# Reading a minibinder's interface, mutation by mutation

We begin with a 71-residue minibinder that rests three helices and nearby loops against its target, a carboxymuconolactone decarboxylase-like domain-containing protein from Bacillaceae. Nothing here is measured: the structures and effects on binding are a prediction model's presumably sensible guesses.

The starting design: DRELLEEIYREEARRRGEDPDDPEALDDFLFYAFHVAGADGDDDDTPAERRRYFRKLAQNFLTGTHRDAFQ

The target: MPWIKPVKQKEMKELQINGNIPEPSPLFDRLLANDPSIYEAFLPLQKAIKETDLPDDLREAVITFVSMKNGCQYCTESHSKLLQDYVNVNDVKEWLQDYPQSTMSEEWKAVLSYADKLIAKPVEVTKEDVERLSESGYTPKQISQINQTVAYTSYTNQLSIGLGL

Folding the sequences together gives this model.
């Protein structure tokens, strides 16, 4: 149950902002729309994250993994269901939790290790982790997209957790 | 509202020729309806508006369109 009142579905339809507002509007969007200016600025960022050249399965794995580590249960449940459609494993959350020993590729392990170190408190990521991504075949564009996906996920995780999702 | 959501889900699943009593699918739908869409949060609706909204949620879920709502 959210800790502040979400904008109502009827009120979402009356917003005069640029961007494609989902219909019906998700609870997350209706919480953000309490400040329409910030919500309007958020929509193109979300679109850009969803439209990166990263494979869809890898993107969902990163989002799910970061959400698990940040403790966003709402985000974890949503994205683990999406990830489950891409990968042939019994339990995607367990598979990600145990990623160093999981059946995933070494390239995926490099991405998840990078994410794990980037979100650690205190931060553990170093230049060598980025070099490992390069050596795994990721381009500078893809490395930027991985970095942005981790940061974006932490951002939406805090928005969700902090407003009672 | 849970009972109404379940009723409407089963109606829509039946209309599509899907199992209206699949417990995993129903559980996943209820997660979407309550936690993603916030169906509990829209208490200004008339009964007719509420049924229309819940039907849209069930239709989105059964067609897979609901996945566009995840952040």
């Amino acid at each position: 149950m959210p800790w502040i009142k979400p904008v109502k579905q009827k009120e979402m339809k009356e917003l005069q902002i640029n961007g494609n507002i989902p219909e019906p509007s998700p609870l997350f969007d209706r919480l953000l729309a309490n400040d329409p200016s910030i919500y309007e600025a958020f929509l193109p960022l979300q679109k850009a994250i969803k439209e990166t050249d990263l494979p869809d399965d890898l993107r969902e794995a990163v989002i799910t993994f970061v959400s698990m580590k940040n403790g966003c249960q709402y985000c974890t449940e949503s994205h683990s269901k999406l990830l489950q459609d891409y990968v042939n494993v019994n339990d995607v959350k367990e598979w990600l939790q145990d990623y160093p020993q999981s059946t995933m590729s070494e390239e995926w392990k490099a991405v998840l290790s990078y994410a794990d170190k980037l979100i650690a408190k205190p931060v553990e990521v170093t230049k060598e982790d980025v070099e490992r991504l390069s050596e795994s075949g990721y381009t500078p564009k893809q490395i930027s997209q991985i970095n942005q996906t981790v940061a974006y996920t932490s951002y939406t995780n805090q928005l969700s957790i902090g407003l009672g999702l | 509202d849970r009972e109404l959501l379940e009723e409407i889900y089963r109606e829509e699943a039946r209309r599509r020729g899907e199992d209206p009593d699949d417990p995993e699918a129903l559980d996943d739908f209820l997660f979407y309806a309550f936690h993603v869409a916030g169906a509990d949060g829209d208490d200004d609706d008339t009964p007719a508006e509420r049924r229309r909204y819940f039907r849209k949620l069930a239709q989105n879920f059964l067609t897979g369109t609901h996945r566009d709502a995840f952040q």

On the binder's second helix, Phe31 lies against target Glu77 and Lys81, while the backbone of residues 36 to 38 hydrogen-bonds to target Leu27 and Arg30. Next, the binder's Asp44, Asp45 and Glu49 form salt bridges with target Lys8 or Lys10. Its third helix gathers around target Pro24, and its C-terminal end reaches target Phe28, Leu82 and Thr156.

Every mutation is in the binder, and we compare each variant with the baseline, the best design so far.

## 1. F70Y and Q71P

At the binder's tip, Phe70 lies against target Ser78 and Leu82. Gln71 touches target Phe28 and Thr156 and hydrogen-bonds to Ser160.

The modelled interface improves, and both mutations join the baseline. Tyr70 keeps the old contacts, while Pro71 trades the Ser160 bond for contact with target Tyr74. Binder Asn60 also gains a hydrogen bond to the backbone of target Glu23. Proline may steady the chain's end, though we cannot apportion the credit.

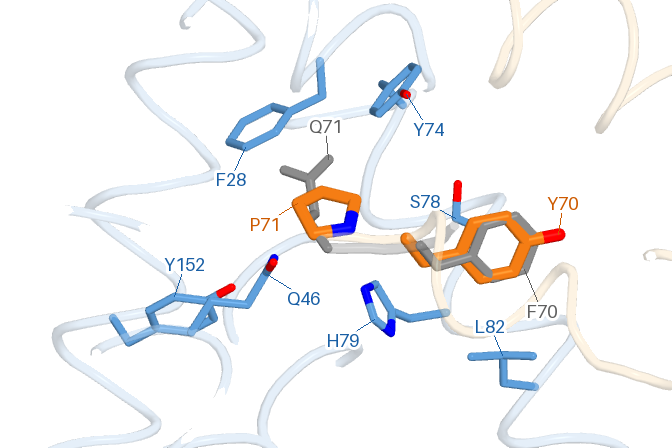
F70Y and Q71P near target Phe28, Tyr74, Ser78 and Leu82, with old side chains gray, new ones orange and target residues blue. Throughout, dashed lines are the polar contacts of just the one model drawn; a bond that most other predictions lack is treated as absent in the text.

## 2. A37R

Ala37, on the second helix, bonds through its backbone to target Arg30.

Arginine is expected to hurt badly. It keeps that bond, lies along target Pro24, Ser25 and Pro26, and bonds to the Pro24 backbone. These added contacts don't explain the loss; perhaps so long a side chain is costly to accommodate.

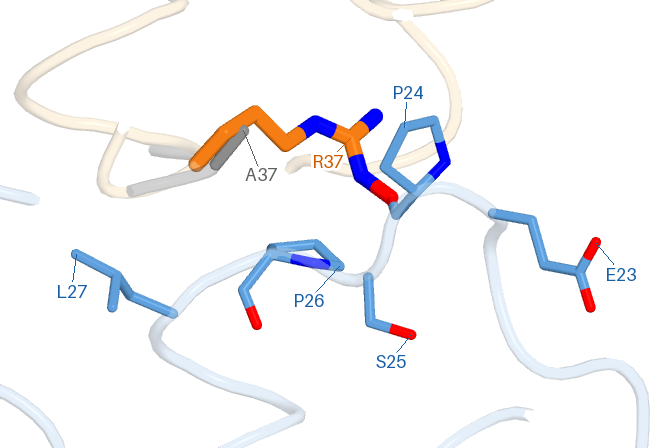
A37R beside target Pro24, Ser25 and Pro26.

## 3. F31K and G38D

Phe31 covers target Glu77 and Lys81, while Gly38, in a loop, only grazes target Leu27 and Arg30.

This pair is predicted to be harmful. Asp38 settles against target Leu27, but Lys31 finds no lasting partner. Losing the ring is a plausible cause, as is losing glycine's flexibility.

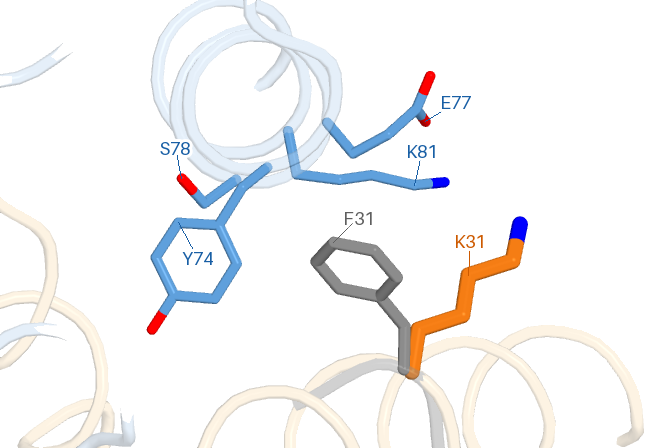
F31K with target Glu77, Ser78 and Lys81.

## 4. E24R and H35Y

Both sites are on the second helix. Glu24 has no steady contact with the target, and His35 just brushes target Leu27 and Tyr74.

Together the mutations are expected to help, so we carry both forward. Their own contacts hardly change. Elsewhere, binder Val36 gains a backbone hydrogen bond to target Tyr74, and binder Asp28 loses its packing against target Lys81. The benefit may be indirect, through how the helix sits.

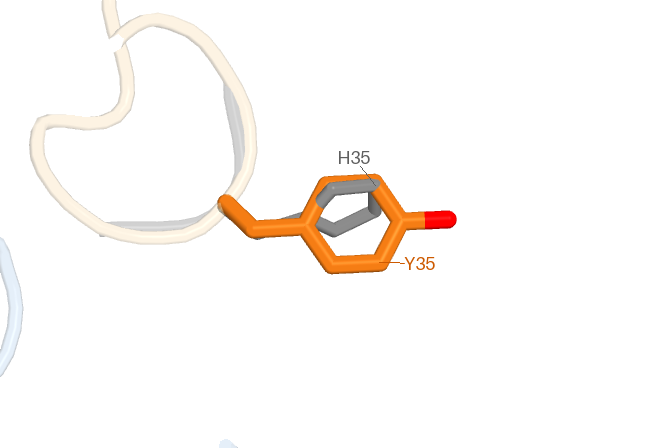
H35Y, with no target residue near enough to draw.

## 5. Y35H and P71H

Tyr35 lightly touches target Leu27 and Tyr74. Pro71 nestles among target Phe28, Tyr74 and Thr156, its backbone bonded to His79.

The modelled interface deteriorates sharply. His71 keeps the same packing partners, but its backbone bonds to target Tyr152 instead, and binder Val36 loses its bond to target Tyr74. Either mutation could be disturbing the fit around that tyrosine.

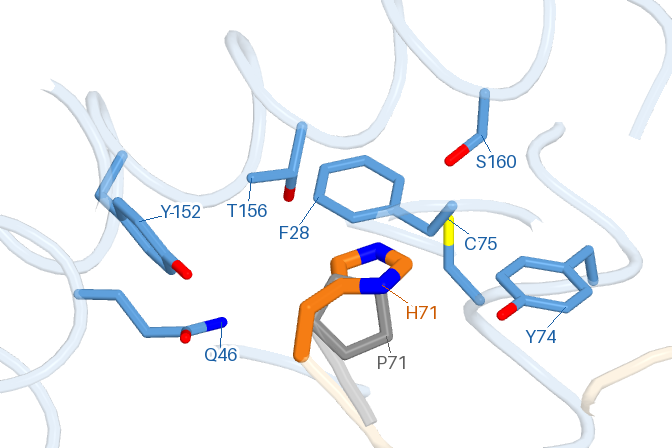
P71H among target Phe28, Tyr74, Tyr152 and Thr156.

## 6. R67K and P71Y

Arg67, on the fourth helix, touches target Leu82 and forms a salt bridge with Asp85. Pro71 sits against target Phe28, Tyr74 and Thr156.

The combination is predicted to be very harmful. Lys67 preserves arginine's contacts, whereas Tyr71 retains only target Phe28, and binder Val36 again loses its Tyr74 bond. That suggests a large ring fits poorly at the tip.

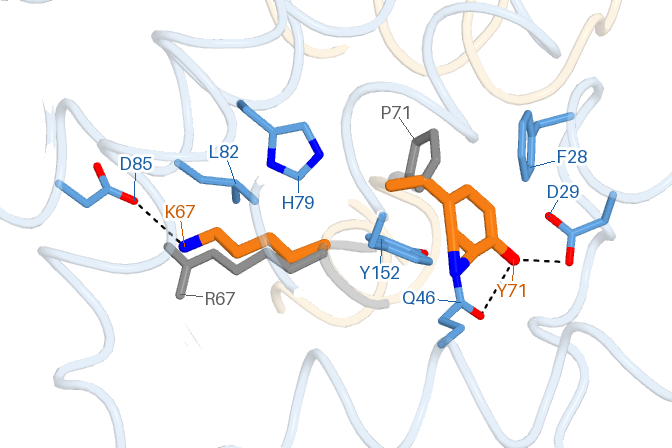
R67K and P71Y with target Phe28, Leu82 and Asp85.

## 7. R24L and Y53A

Arg24 has no regular partner on the target. Tyr53, on the third helix, spans target Gln9 and Pro24.

We expect this pair to hurt considerably. Leu24 stays out of contact, and Ala53 scarcely reaches target Pro24. The missing ring is the likelier cause, although an exposed leucine could contribute.

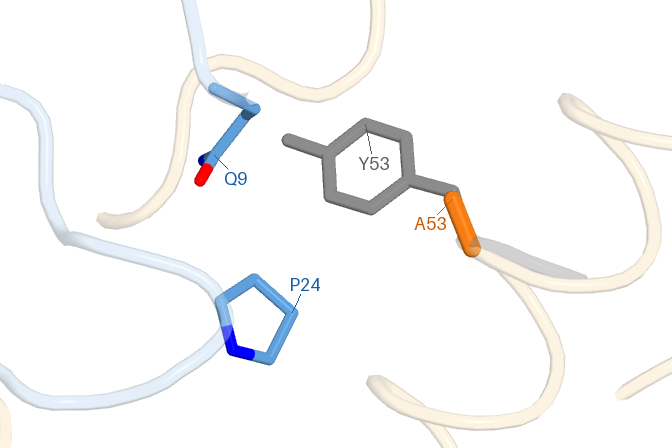
Y53A beside target Gln9 and Pro24.

## 8. K56L and P71A

Lys56 leans on target Pro24 from the third helix, and Pro71 meets target Phe28, Tyr74 and Thr156.

Here the modelled interface deteriorates. Leu56 still reaches Pro24, but Ala71 rests only against Phe28, and its backbone bond moves from target His79 to Tyr152. Alanine may fill too little of the site, or the lysine's charge may be missed.

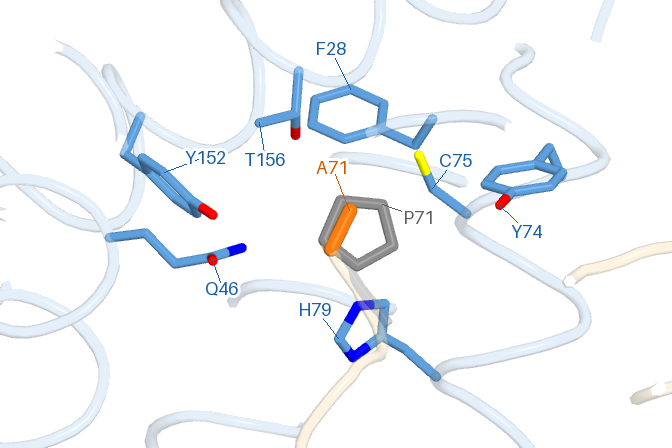
P71A near target Phe28, Tyr74, His79 and Thr156.

## 9. N60K

Asn60, on the third helix, hydrogen-bonds to the backbone of target Glu23.

Lysine is predicted to be harmful. Yet it keeps the bond and adds contact with target Glu23 and Pro24, while binder Lys56 gains a salt bridge to Glu23. The contacts don't account for this result. Possibly a short amide makes the same bond with less loss of freedom.

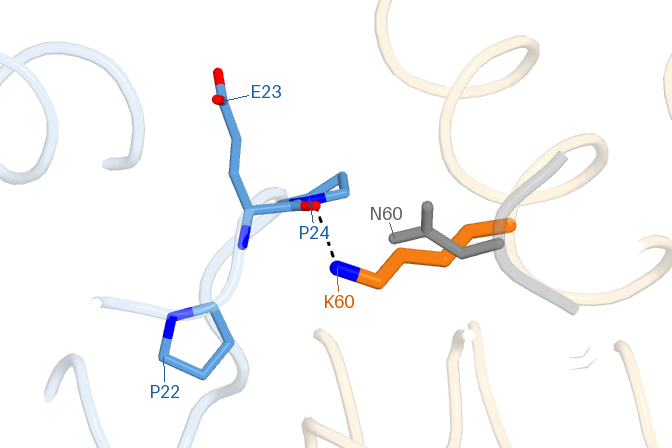
N60K alongside target Pro22, Glu23 and Pro24.

## 10. D68N

On the fourth helix, Asp68 bonds through its backbone to target Lys50.

Removing the charge is predicted to be harmless, with no real gain, so the baseline stands. Asn68 only skims target Pro22 and Lys50, which suggests that neither the charge nor that bond contributes much.

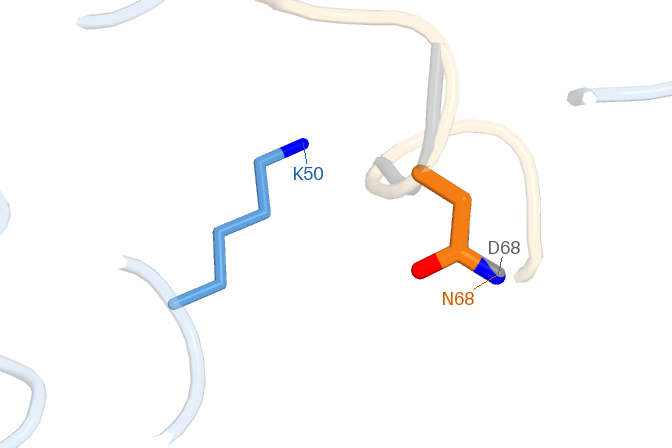
D68N next to target Lys50.

## 11. R24M and N60W

Arg24 makes no stable target contact, while Asn60 holds the backbone of target Glu23.

These mutations are expected to hurt a great deal. Met24 remains unengaged. Trp60 lies over target Glu23 and Pro24 without the hydrogen bond, and binder Lys56 loses touch with Pro24. The bulky ring may be crowding its neighbour out.

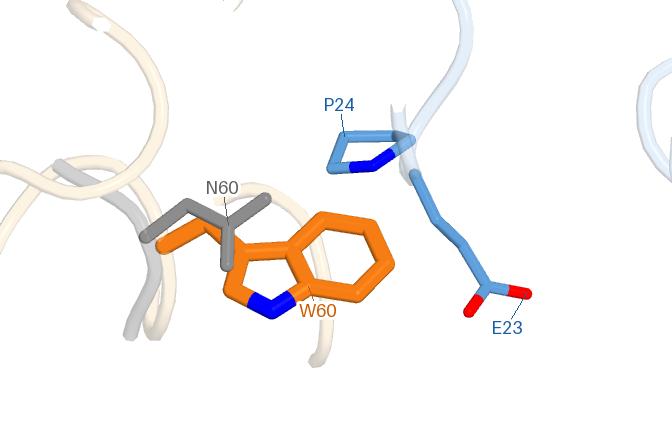
N60W with target Glu23 and Pro24.

## 12. F31E and P71K

Phe31 lies across target Glu77, Ser78 and Lys81; Pro71 touches target Phe28, Tyr74 and Thr156.

With both sites charged, the modelled interface deteriorates severely. Notice that each gains a salt bridge, Glu31 to target Lys81 and Lys71 to target Asp29. These apparently cannot repay the loss of the ring's packing and of the tip's contact with target Tyr74.

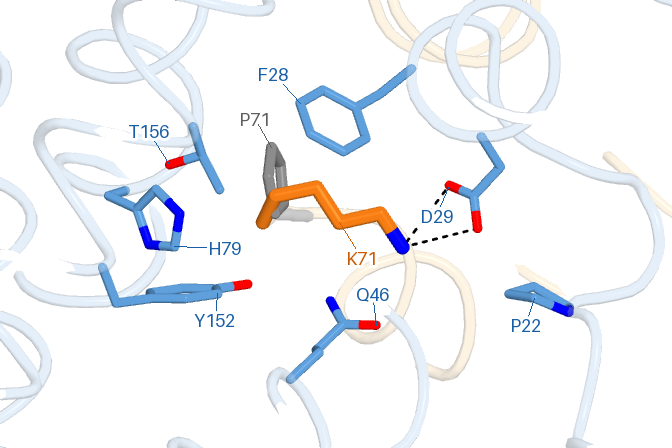
P71K near target Phe28, Asp29 and Thr156.

## 13. D45F

Asp45, in the loop before the third helix, forms a salt bridge with target Lys10.

Phenylalanine is predicted to be helpful and enters the baseline. Its ring lies against target Gln9 and Lys10, and binder Asp44 gains a backbone hydrogen bond to Lys10. Remember that much of a lysine is hydrocarbon: covering it may be worth more than a salt bridge that competes with water.

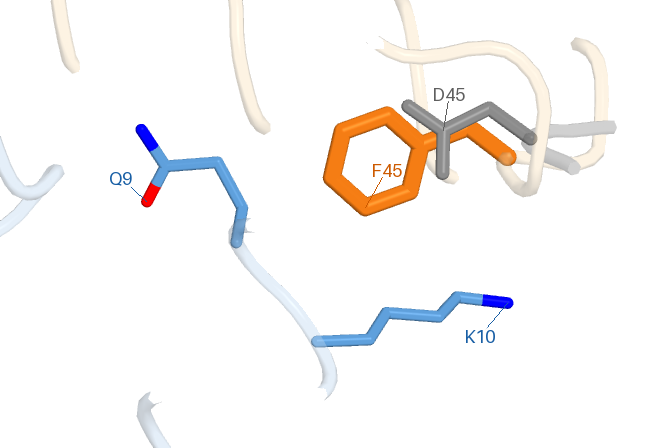
D45F beside target Gln9 and Lys10.

## 14. Y53N and P71H

Tyr53 touches target Gln9 and Pro24 and hydrogen-bonds to Gln9. Pro71 occupies its usual site, its backbone now bonded to both target His79 and Tyr152.

The pair is expected to hurt. Asn53 keeps only target Pro24, His71 keeps only target Phe28, and binder Val36 loses its bond to target Tyr74. Thinner contact at either site could be responsible.

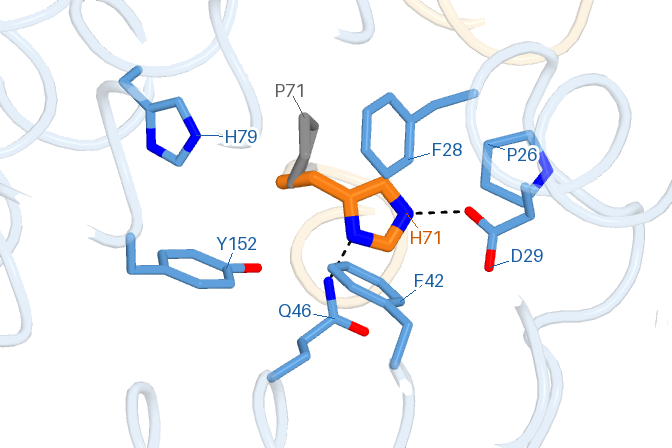
P71H with target Phe28, His79 and Tyr152.

## 15. Y53F

This mutation removes just the hydroxyl from Tyr53, which bonds to target Gln9 and rests against Gln9 and Pro24.

The modelled interface is about as good as before, and the baseline keeps tyrosine. Phe53 loses the hydrogen bond but retains both neighbours, so the ring seems to be the part that matters.

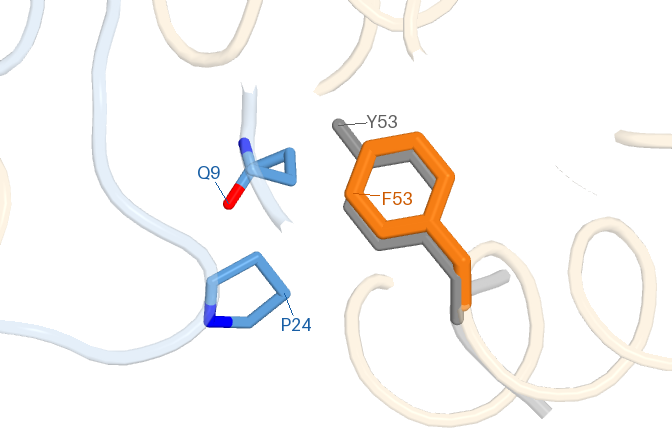
Y53F near target Gln9 and Pro24.

## 16. G38S and D68F

Gly38 makes glancing contact with target Leu27 and Arg30, and the Asp68 backbone bonds to target Lys50.

Changing both is predicted to be harmful. Ser38 moves against target Leu27, while Phe68 loses the bond and hardly meets Lys50. Despite new contacts elsewhere, the variant may pay for an exposed ring or for a loop that prefers glycine.

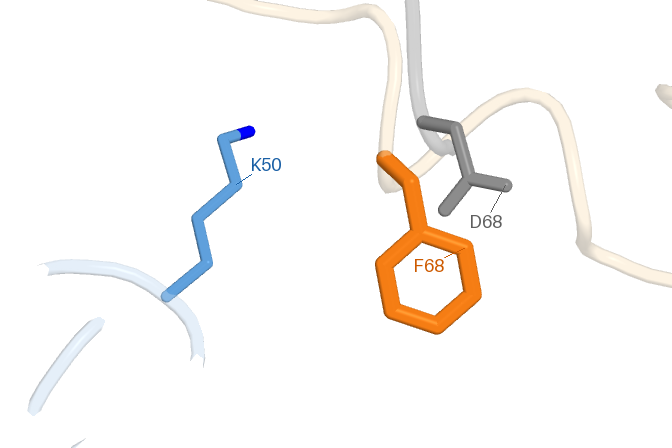
D68F beside target Lys50.

## 17. F31D and F45W

Phe31 covers target Glu77, Ser78 and Lys81, and Phe45 covers target Gln9 and Lys10.

In this variant the modelled interface deteriorates. Trp45 keeps the same partners, but Asp31 offers only a salt bridge to target Lys81, and binder Tyr70 slips off target Leu82. Lost packing along that target helix is the likelier explanation, though tryptophan may share the blame.

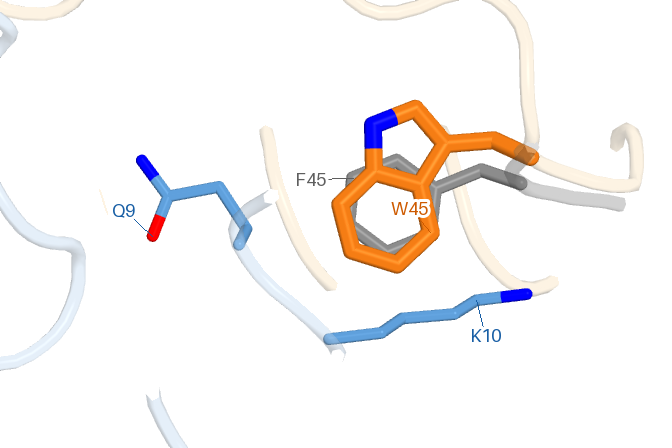
F45W with target Gln9 and Lys10.

## 18. Y35H and P71H

We meet this pair again, now with Phe45 in place. Tyr35 rests against target Tyr74, as does Pro71, whose backbone bonds to target His79 and Tyr152.

The mutations are expected to hurt. His71 adds a hydrogen bond to target Ser160 but loses the one to His79. His35 only brushes target Tyr74, and binder Val36 loses its bond there, again suggesting a looser fit around that residue.

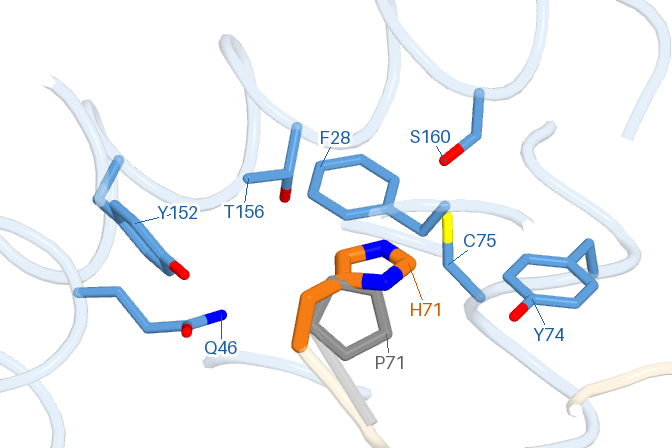
P71H among target Phe28, Tyr74, Tyr152 and Ser160.

## The best design and what this target wants

The best design is variant 13, which carries E24R, H35Y, D45F, F70Y and Q71P. It is predicted to be far better than the start, and its interface is modelled with confidence.

Its sequence: DRELLEEIYREEARRRGEDPDDPRALDDFLFYAFYVAGADGDDDFTPAERRRYFRKLAQNFLTGTHRDAYP

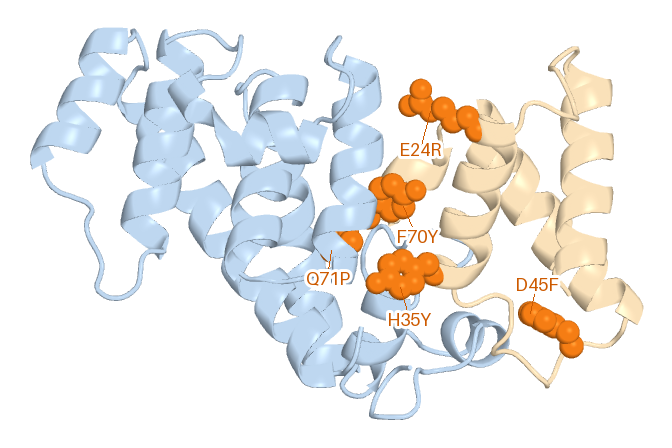
The final complex, with the target pale blue, the binder pale orange and side chains that differ from the start as orange spheres.

So what do the predictions favor? They favor aromatic rings laid over the target's side chains, even polar ones: binder Phe45 on target Gln9 and Lys10, tyrosine or phenylalanine at 53 on target Gln9 and Pro24, and probably Phe31 on target Glu77, Ser78 and Lys81. Around target Tyr74, they favor binder Tyr35, the Val36 backbone and a compact Pro71, with Tyr70 nearby on target Ser78 and Leu82. Every variant replacing Phe31 or Pro71 fares worse, although each also carries another mutation.

The predictions also prefer modest size at Ala37 and Asn60, and perhaps at Gly38. The best design retains salt bridges from binder Asp28, Asp44, Glu49 and Arg67, while the charge at 68 looks dispensable. What they advise against is a charge in place of the ring at 31, a small residue at 53, or a long side chain at 37, 60 or 71, even when it brings new contacts.